# A minibinder on an Enterococcus WxL domain

The binder covers a patch of loops and neighbouring strands on a WxL domain-containing protein from Enterococcus, a surface that mixes tryptophans with polar and charged side chains. The binder has 65 residues and three helices. All structures here are computed, and every outcome comes from a predicted interface rather than a measurement.

Target sequence: MKKLMKVALLGITLLTVPSVTYAATYLSAFSLSLPGANTSVSTGLGQTKETSGANGQILVTVSKQKFDARQTDEQGNSGDWRRQISKGDTAGLPGNSNQLKGDKMKLTISSNWNATTDSKNGSWKSN

Starting binder: SEEKVRIVYKNAKEKGYSPEEQIKEIEKDIEEVEKTGKKSPDQSDMSLEEYKKFLKDFKKFVKSQ

Folding the sequences together gives this model.
Amino acid sequence: MKKLMKVALLGITLLTVPSVTYAATYLSAFSLSLPGANTSVSTGLGQTKETSGANGQILVTVSKQKFDARQTDEQGNSGDWRRQISKGDTAGLPGNSNQLKGDKMKLTISSNWNATTDSKNGSWKSN
Amino acid sequence: SEEKVRIVYKNAKEKGYSPEEQIKEIEKDIEEVEKTGKKSPDQSDMSLEEYKKFLKDFKKFVKSQ
Repeated sequence: MKKLMKVALLGITLLTVPSVTYAATYLSAFSLSLPGANTSVSTGLGQTKETSGANGQILVTVSKQKFDARQTDEQGNSGDWRRQISKGDTAGLPGNSNQLKGDKMKLTISSNWNATTDSKNGSWKSN
Repeated sequence: SEEKVRIVYKNAKEKGYSPEEQIKEIEKDIEEVEKTGKKSPDQSDMSLEEYKKFLKDFKKFVKSQ
């Protein structure tokens, strides 16, 4: 049972279920200046794929406009774009079956065609 | 400028947007600008008049491809 957030307090409940298969995962911060015009920029290779093909996650804390994000391995294999995410979102980053365990991973983000240059900040994980 | 149009188009194709999807988005923006007389500060650094011209040029370019 996944839960709900309520945790235990009075009138609270449980628990999480295991969603799970866990690669033990940690979030990496990202802070990128993203030019407009459908431009893509990436972080460095700061994450390691722990389960081949696994989906990742992004948490967006700073952005004025919506943007697109995907995870990319060091050979250029990318998951599908997760499109039109914005400040406050937690969103999945699709995996690619060629992103193998042990591969180094980076976050790639891209602007809308009519966006201004804008800072994008948050955290993400490849698993 | 026409250089900006080509860059925007090339980048959109690399992201997997079809010409049809691009034209749809351009037409939405043209309609919004015509109805409101404004562009959002988040829509390009161009002036409103430059933005209007850009939208028309971009639509024409995409249709010619």

Each variant is built on the running best and compared with it, beginning with the starting binder.

## The binder's loop and third helix

Q: What is mutating Gln43 to Met and Phe58 to Tyr likely to do to binding?

A: Likely diminish it. The binder's Gln43, in a loop, only grazes the target's Asn114, while Phe58, in helix 3, rests against the target's Trp113. The variant cannot be placed reliably, and neither mutation can be singled out.

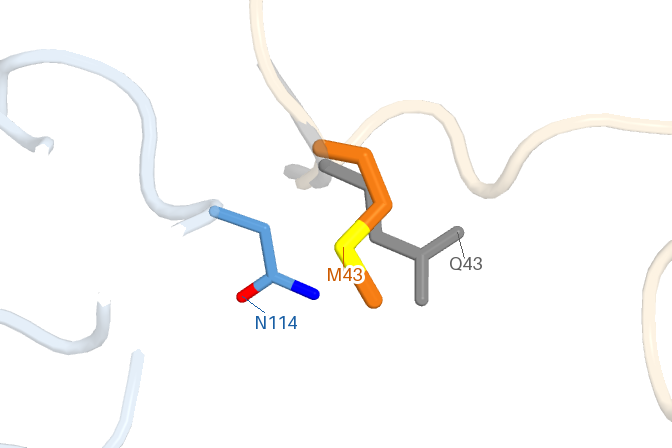
Gln43 to Met beside Asn114, with the old side chain gray, the new one orange and target residues blue. Throughout, dashed lines are the polar contacts of just the one model drawn; the discussion ignores those that don't recur across predictions.

Q: Is the binder with Gln43 to Glu predicted to be weaker or stronger?

A: Weaker. Glutamate keeps roughly the same shape but adds a negative charge. Its position is uncertain, and the glutamine's faint contact with the target's Asn114 does not explain the loss.

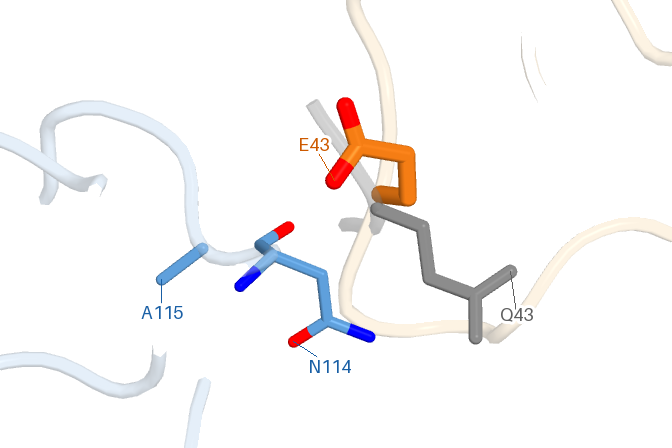
Gln43 to Glu, with the target's Asn114 and Ala115.

Q: Does Ser44 to Thr leave the predicted affinity intact?

A: No, it drops. This loop serine makes a backbone-to-backbone hydrogen bond with the target's Asn114. Threonine branches next to the backbone and may disturb the loop's shape, though the modelled complex is too uncertain to show it.

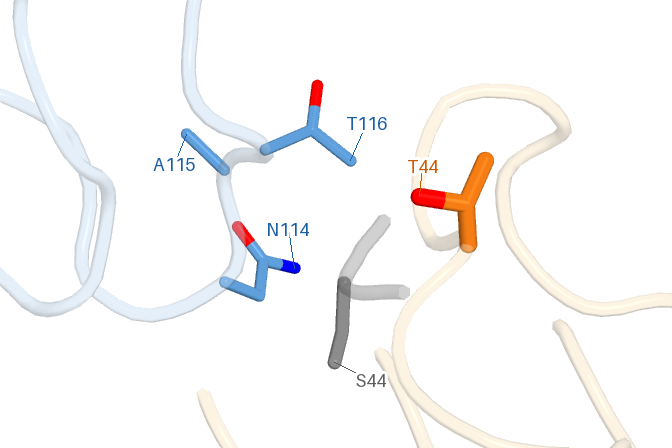
Ser44 to Thr laid onto the earlier pose, with the target's Asn114, Ala115 and Thr116.

Q: Can the Tyr51 to Phe variant be expected to out-bind the running best?

A: No, it falls short. Tyr51, in helix 3, lies against the target's Asn114 and hydrogen-bonds to it. No dependable arrangement emerges with phenylalanine, which lacks only the hydroxyl, so that polar link probably matters.

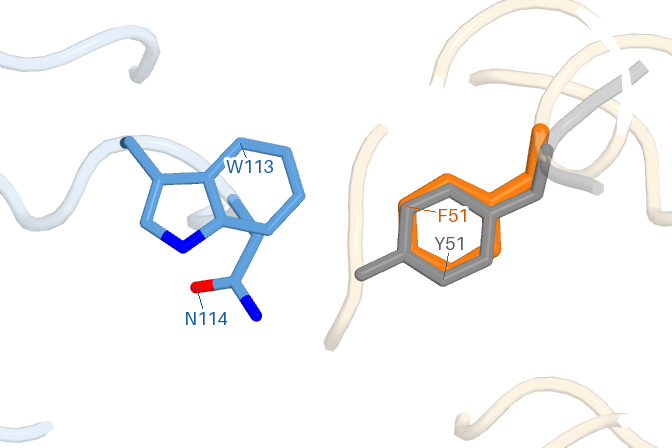
Tyr51 to Phe, with the target's Trp113 and Asn114.

## The first helix and its neighbours

Q: Is Ala12 to Leu predicted to be favourable or unfavourable for binding?

A: Strongly unfavourable. Ala12, in helix 1, just brushes the target's Asn38, and with leucine the binder has no clear seat. A bulky, greasy side chain may crowd this polar spot.

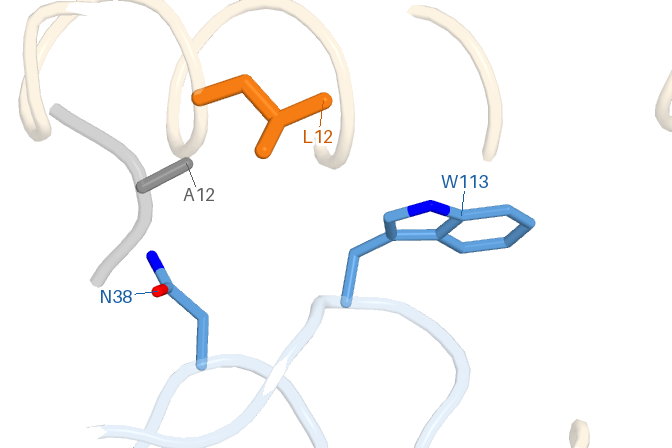
Ala12 to Leu, with the target's Asn38 and Trp113.

Q: What are Lys15 to Leu and Ile26 to Arg together likely to do to binding?

A: Likely reduce it. Lys15, in helix 1, lies against the target's Asn38 and Trp81, forms a salt bridge with Asp68, and hydrogen-bonds to Ser110 and the backbone of Ser111. Leucine has no polar tip for such bonds. But Ile26, in helix 2 at the edge of the target's Trp113, changes too, and the uncertain complex cannot apportion the loss.

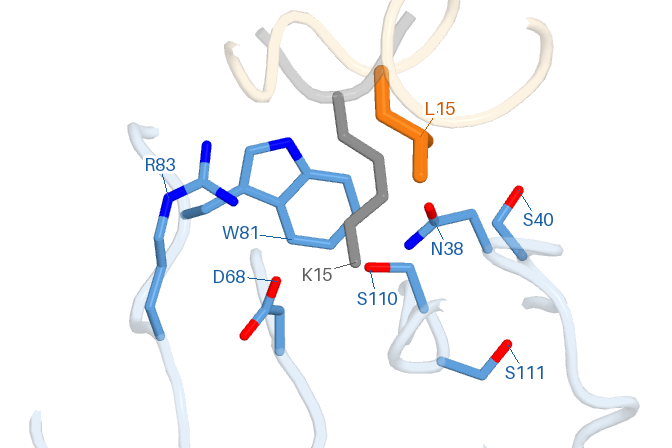
Lys15 to Leu, with target residues including Asp68, Trp81 and Ser110.

Q: Should we expect weaker or stronger binding with Lys15 to Leu and Asp29 to Glu?

A: Much weaker. Asp29, in helix 2, touches the target's Trp113 and hydrogen-bonds to Asn114. Lengthening it could spoil that fit while the lysine's amine is also missing. With no trustworthy structure, the two effects stay entangled.

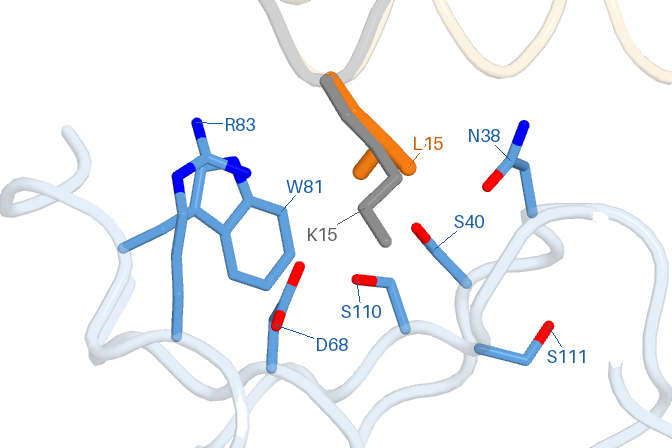
Lys15 to Leu, with target residues including Asn38, Asp68 and Ser111.

Q: Does the predicted affinity survive Lys15 to Met?

A: No, it drops sharply, and the binder's placement becomes doubtful. Methionine is long and flexible like lysine but has no charged amine. Packing alone seems unable to replace the bonds to the target's Asp68, Ser110 and Ser111.

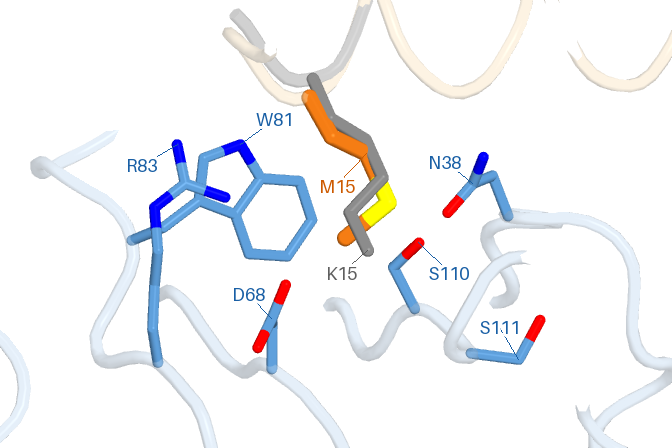
Lys15 to Met laid onto the earlier pose, near the target's Asp68, Trp81 and Ser110.

Q: Is the variant with Asn11 to Tyr and Phe54 to Asn predicted to out-bind the running best?

A: No, it falls far short, with no convincing fit. Asn11, in helix 1, hydrogen-bonds to the backbone of the target's Ala37 and touches Asn38. Phe54, in helix 3, leans on the target's Trp113. Adding a ring at the polar contact or removing one from the aromatic contact could each be costly.

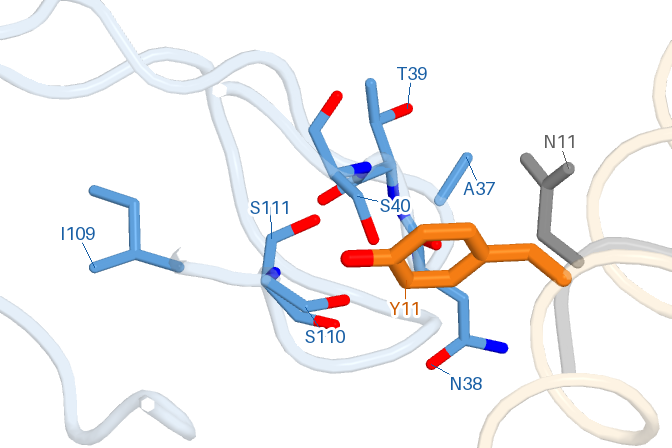
Asn11 to Tyr laid onto the earlier pose, near the target's Ala37, Asn38 and Thr39.

Q: Do the predictions make Lys15 to Glu favourable or unfavourable?

A: Very unfavourable, and the complex is poorly defined. Lys15 sits near the target's positive Arg83, which might welcome an acid. However, glutamate would probably repel the target's Asp68, and it cannot donate the lysine's hydrogen bonds.

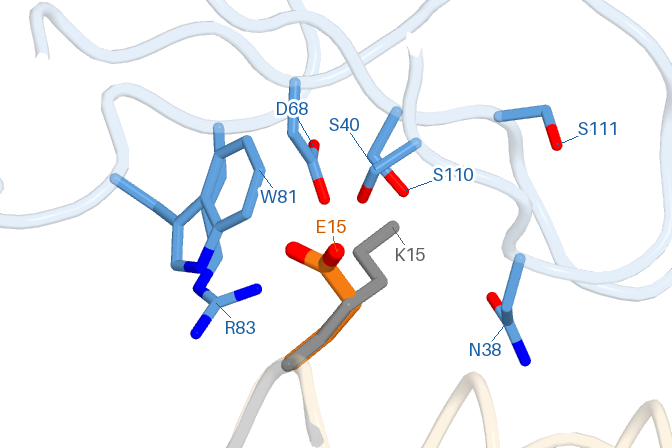
Lys15 to Glu laid onto the earlier pose, near the target's Asp68, Arg83 and Ser110.

Q: What is Ala12 to Ser likely to do to binding?

A: Likely enhance it greatly. Where alanine hardly reaches the target's Asn38, serine hydrogen-bonds to it, apparently supplying polarity without leucine's bulk. Other contacts shift too: the binder's Gln22 gains a hydrogen bond to Asn38, Asp29 to Trp113, and the Lys15 backbone to Trp81. Backbone bonds from Val8 to Asn38 and Lys15 to Arg83 disappear. This variant becomes the running best.

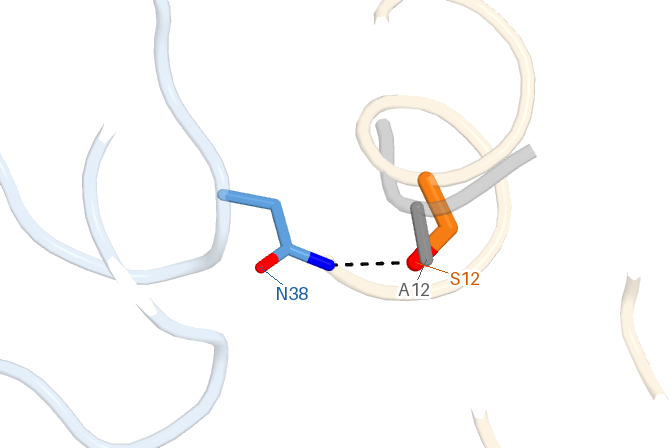
Ala12 to Ser, with the target's Asn38.

Q: With Ser12 in place, is predicted binding weaker or stronger after Val8 to Ile and Lys15 to Glu?

A: Far weaker, with no reliable placement. Val8, in helix 1, rests on the target's Ala37, while Lys15 still bonds to Asp68, Ser110 and Ser111. The earlier result for Glu15 alone makes the charge reversal the likelier cause, but isoleucine's effect is unknown.

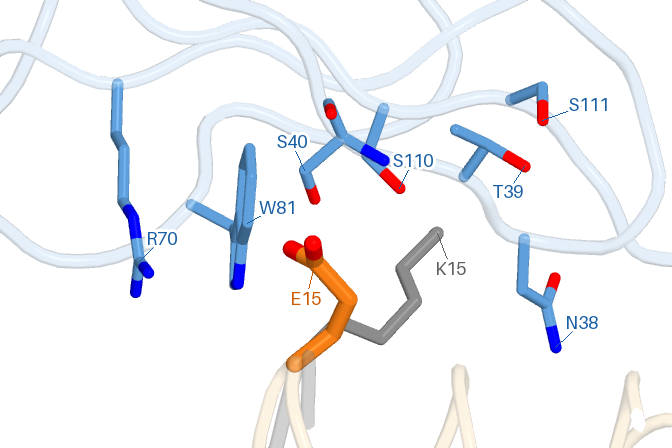
Lys15 to Glu laid onto the earlier pose, near the target's Trp81, Ser110 and Ser111.

## The binder's loops and flanking helices

Q: Do Tyr17 to Arg and Ser64 to Glu leave the predicted affinity intact?

A: It actually increases. Tyr17, in the loop after helix 1, hydrogen-bonds to the target's Asp68 and lies against Arg83. Arginine forms a salt bridge with Asp68, despite the like charge of Arg83 nearby. Position 64, in helix 3, makes no lasting target contact before or after.

The binder's Asn11 gains a hydrogen bond to the target's Thr39, while Ser12 loses its bond to Asn38 and Lys15 its salt bridge. Neither mutation can take sole credit, and both enter the running best.

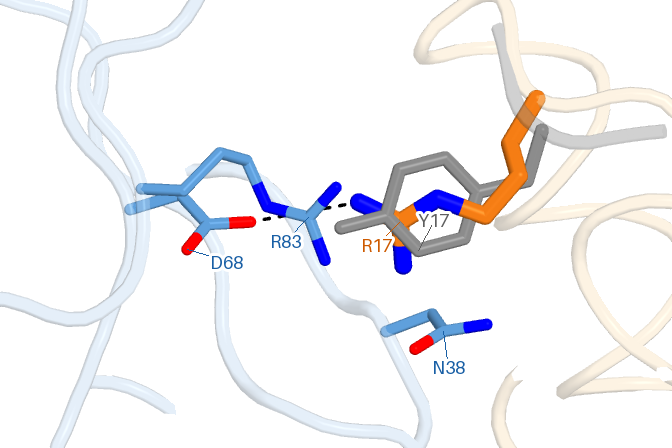
Tyr17 to Arg, with the target's Asn38, Asp68 and Arg83.

Q: Can we expect the Ser44 to Ala variant to out-bind the running best?

A: No, it roughly ties and is not kept. Ser44 now only skims the target's Asn114 and Thr116, whereas alanine makes the backbone bond to Asn114 seen at the start. The hydroxyl appears dispensable.

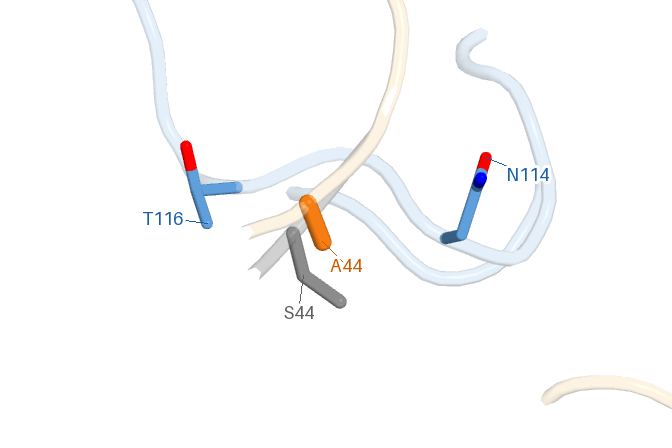
Ser44 to Ala, with the target's Asn114 and Thr116.

Q: Is Gln22 to Glu favourable or unfavourable for modelled binding?

A: Neither; it looks neutral, so Gln22 stays. Both side chains reach from helix 2 to hydrogen-bond with the target's Asn38, suggesting that an oxygen able to accept the bond is enough.

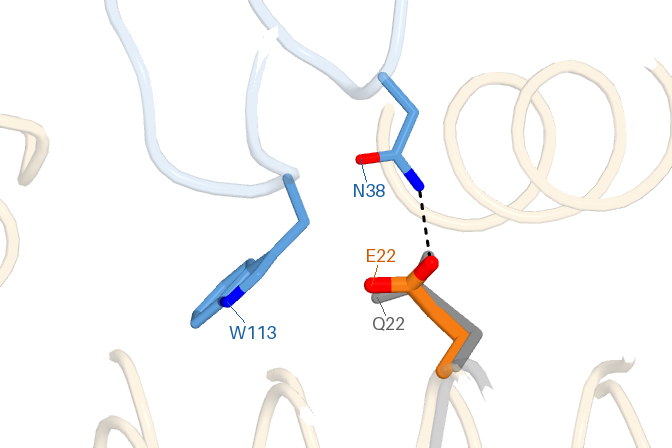
Gln22 to Glu, with the target's Asn38 and Trp113.

Q: What is Arg17 to Phe likely to do to binding?

A: Likely very little, and Arg17 stays. Phenylalanine gives up the salt bridge to the target's Asp68 and settles against Arg83. The binder's Lys15 regains its bridge to Asp68 and packs against Ser110, and a hydrogen bond to Asn38 passes from Lys15 to Ser12. These exchanges seem to balance, so position 17 need not be charged.

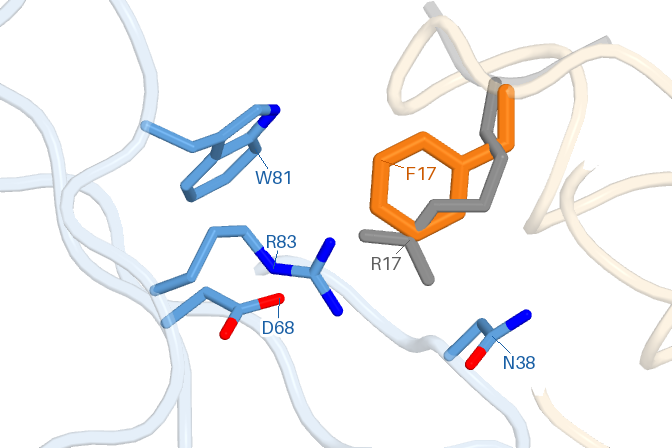
Arg17 to Phe, with the target's Asn38, Asp68, Trp81 and Arg83.

## The whole interface

The best design carries Ala12 to Ser, Tyr17 to Arg and Ser64 to Glu. Its interface is modelled with confidence, and its predicted binding is far better than the starting binder's.

Final binder: SEEKVRIVYKNSKEKGRSPEEQIKEIEKDIEEVEKTGKKSPDQSDMSLEEYKKFLKDFKKFVKEQ

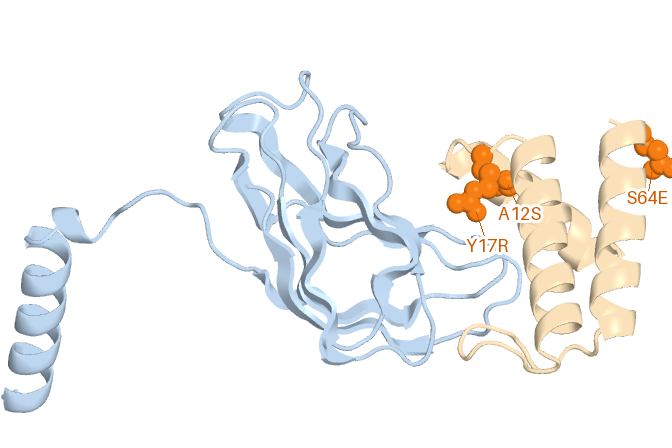
The final complex, with the target pale blue, the binder pale orange and the side chains that differ from the start as orange spheres.

Around the target's Asn38, the predictions favor polar partners: a small serine at binder position 12, and glutamine or glutamate at 22. Asn11 bonds to the adjacent Ala37 and Thr39, though it is never varied alone. The predictions also favor lysine at 15, whose chain lies against the target's Trp81 and whose amine can reach Ser110 and Ser111. The target's Asp68 pairs with a positive partner, either Arg17 or, when 17 is phenylalanine, Lys15. The binder's Glu25 pairs with the target's Arg83.

The target's Trp113 gathers nonpolar and aromatic side chains, namely the binder's Val8, Ile26, Met46, Tyr51 and Phe54, with a hydrogen bond from Asp29. Next to it, the predictions favor tyrosine at 51 to bond with the target's Asn114, and serine or alanine at 44.

They argue against leucine at 12, uncharged or acidic replacements at 15, glutamate at 43, threonine at 44 and losing the hydroxyl at 51.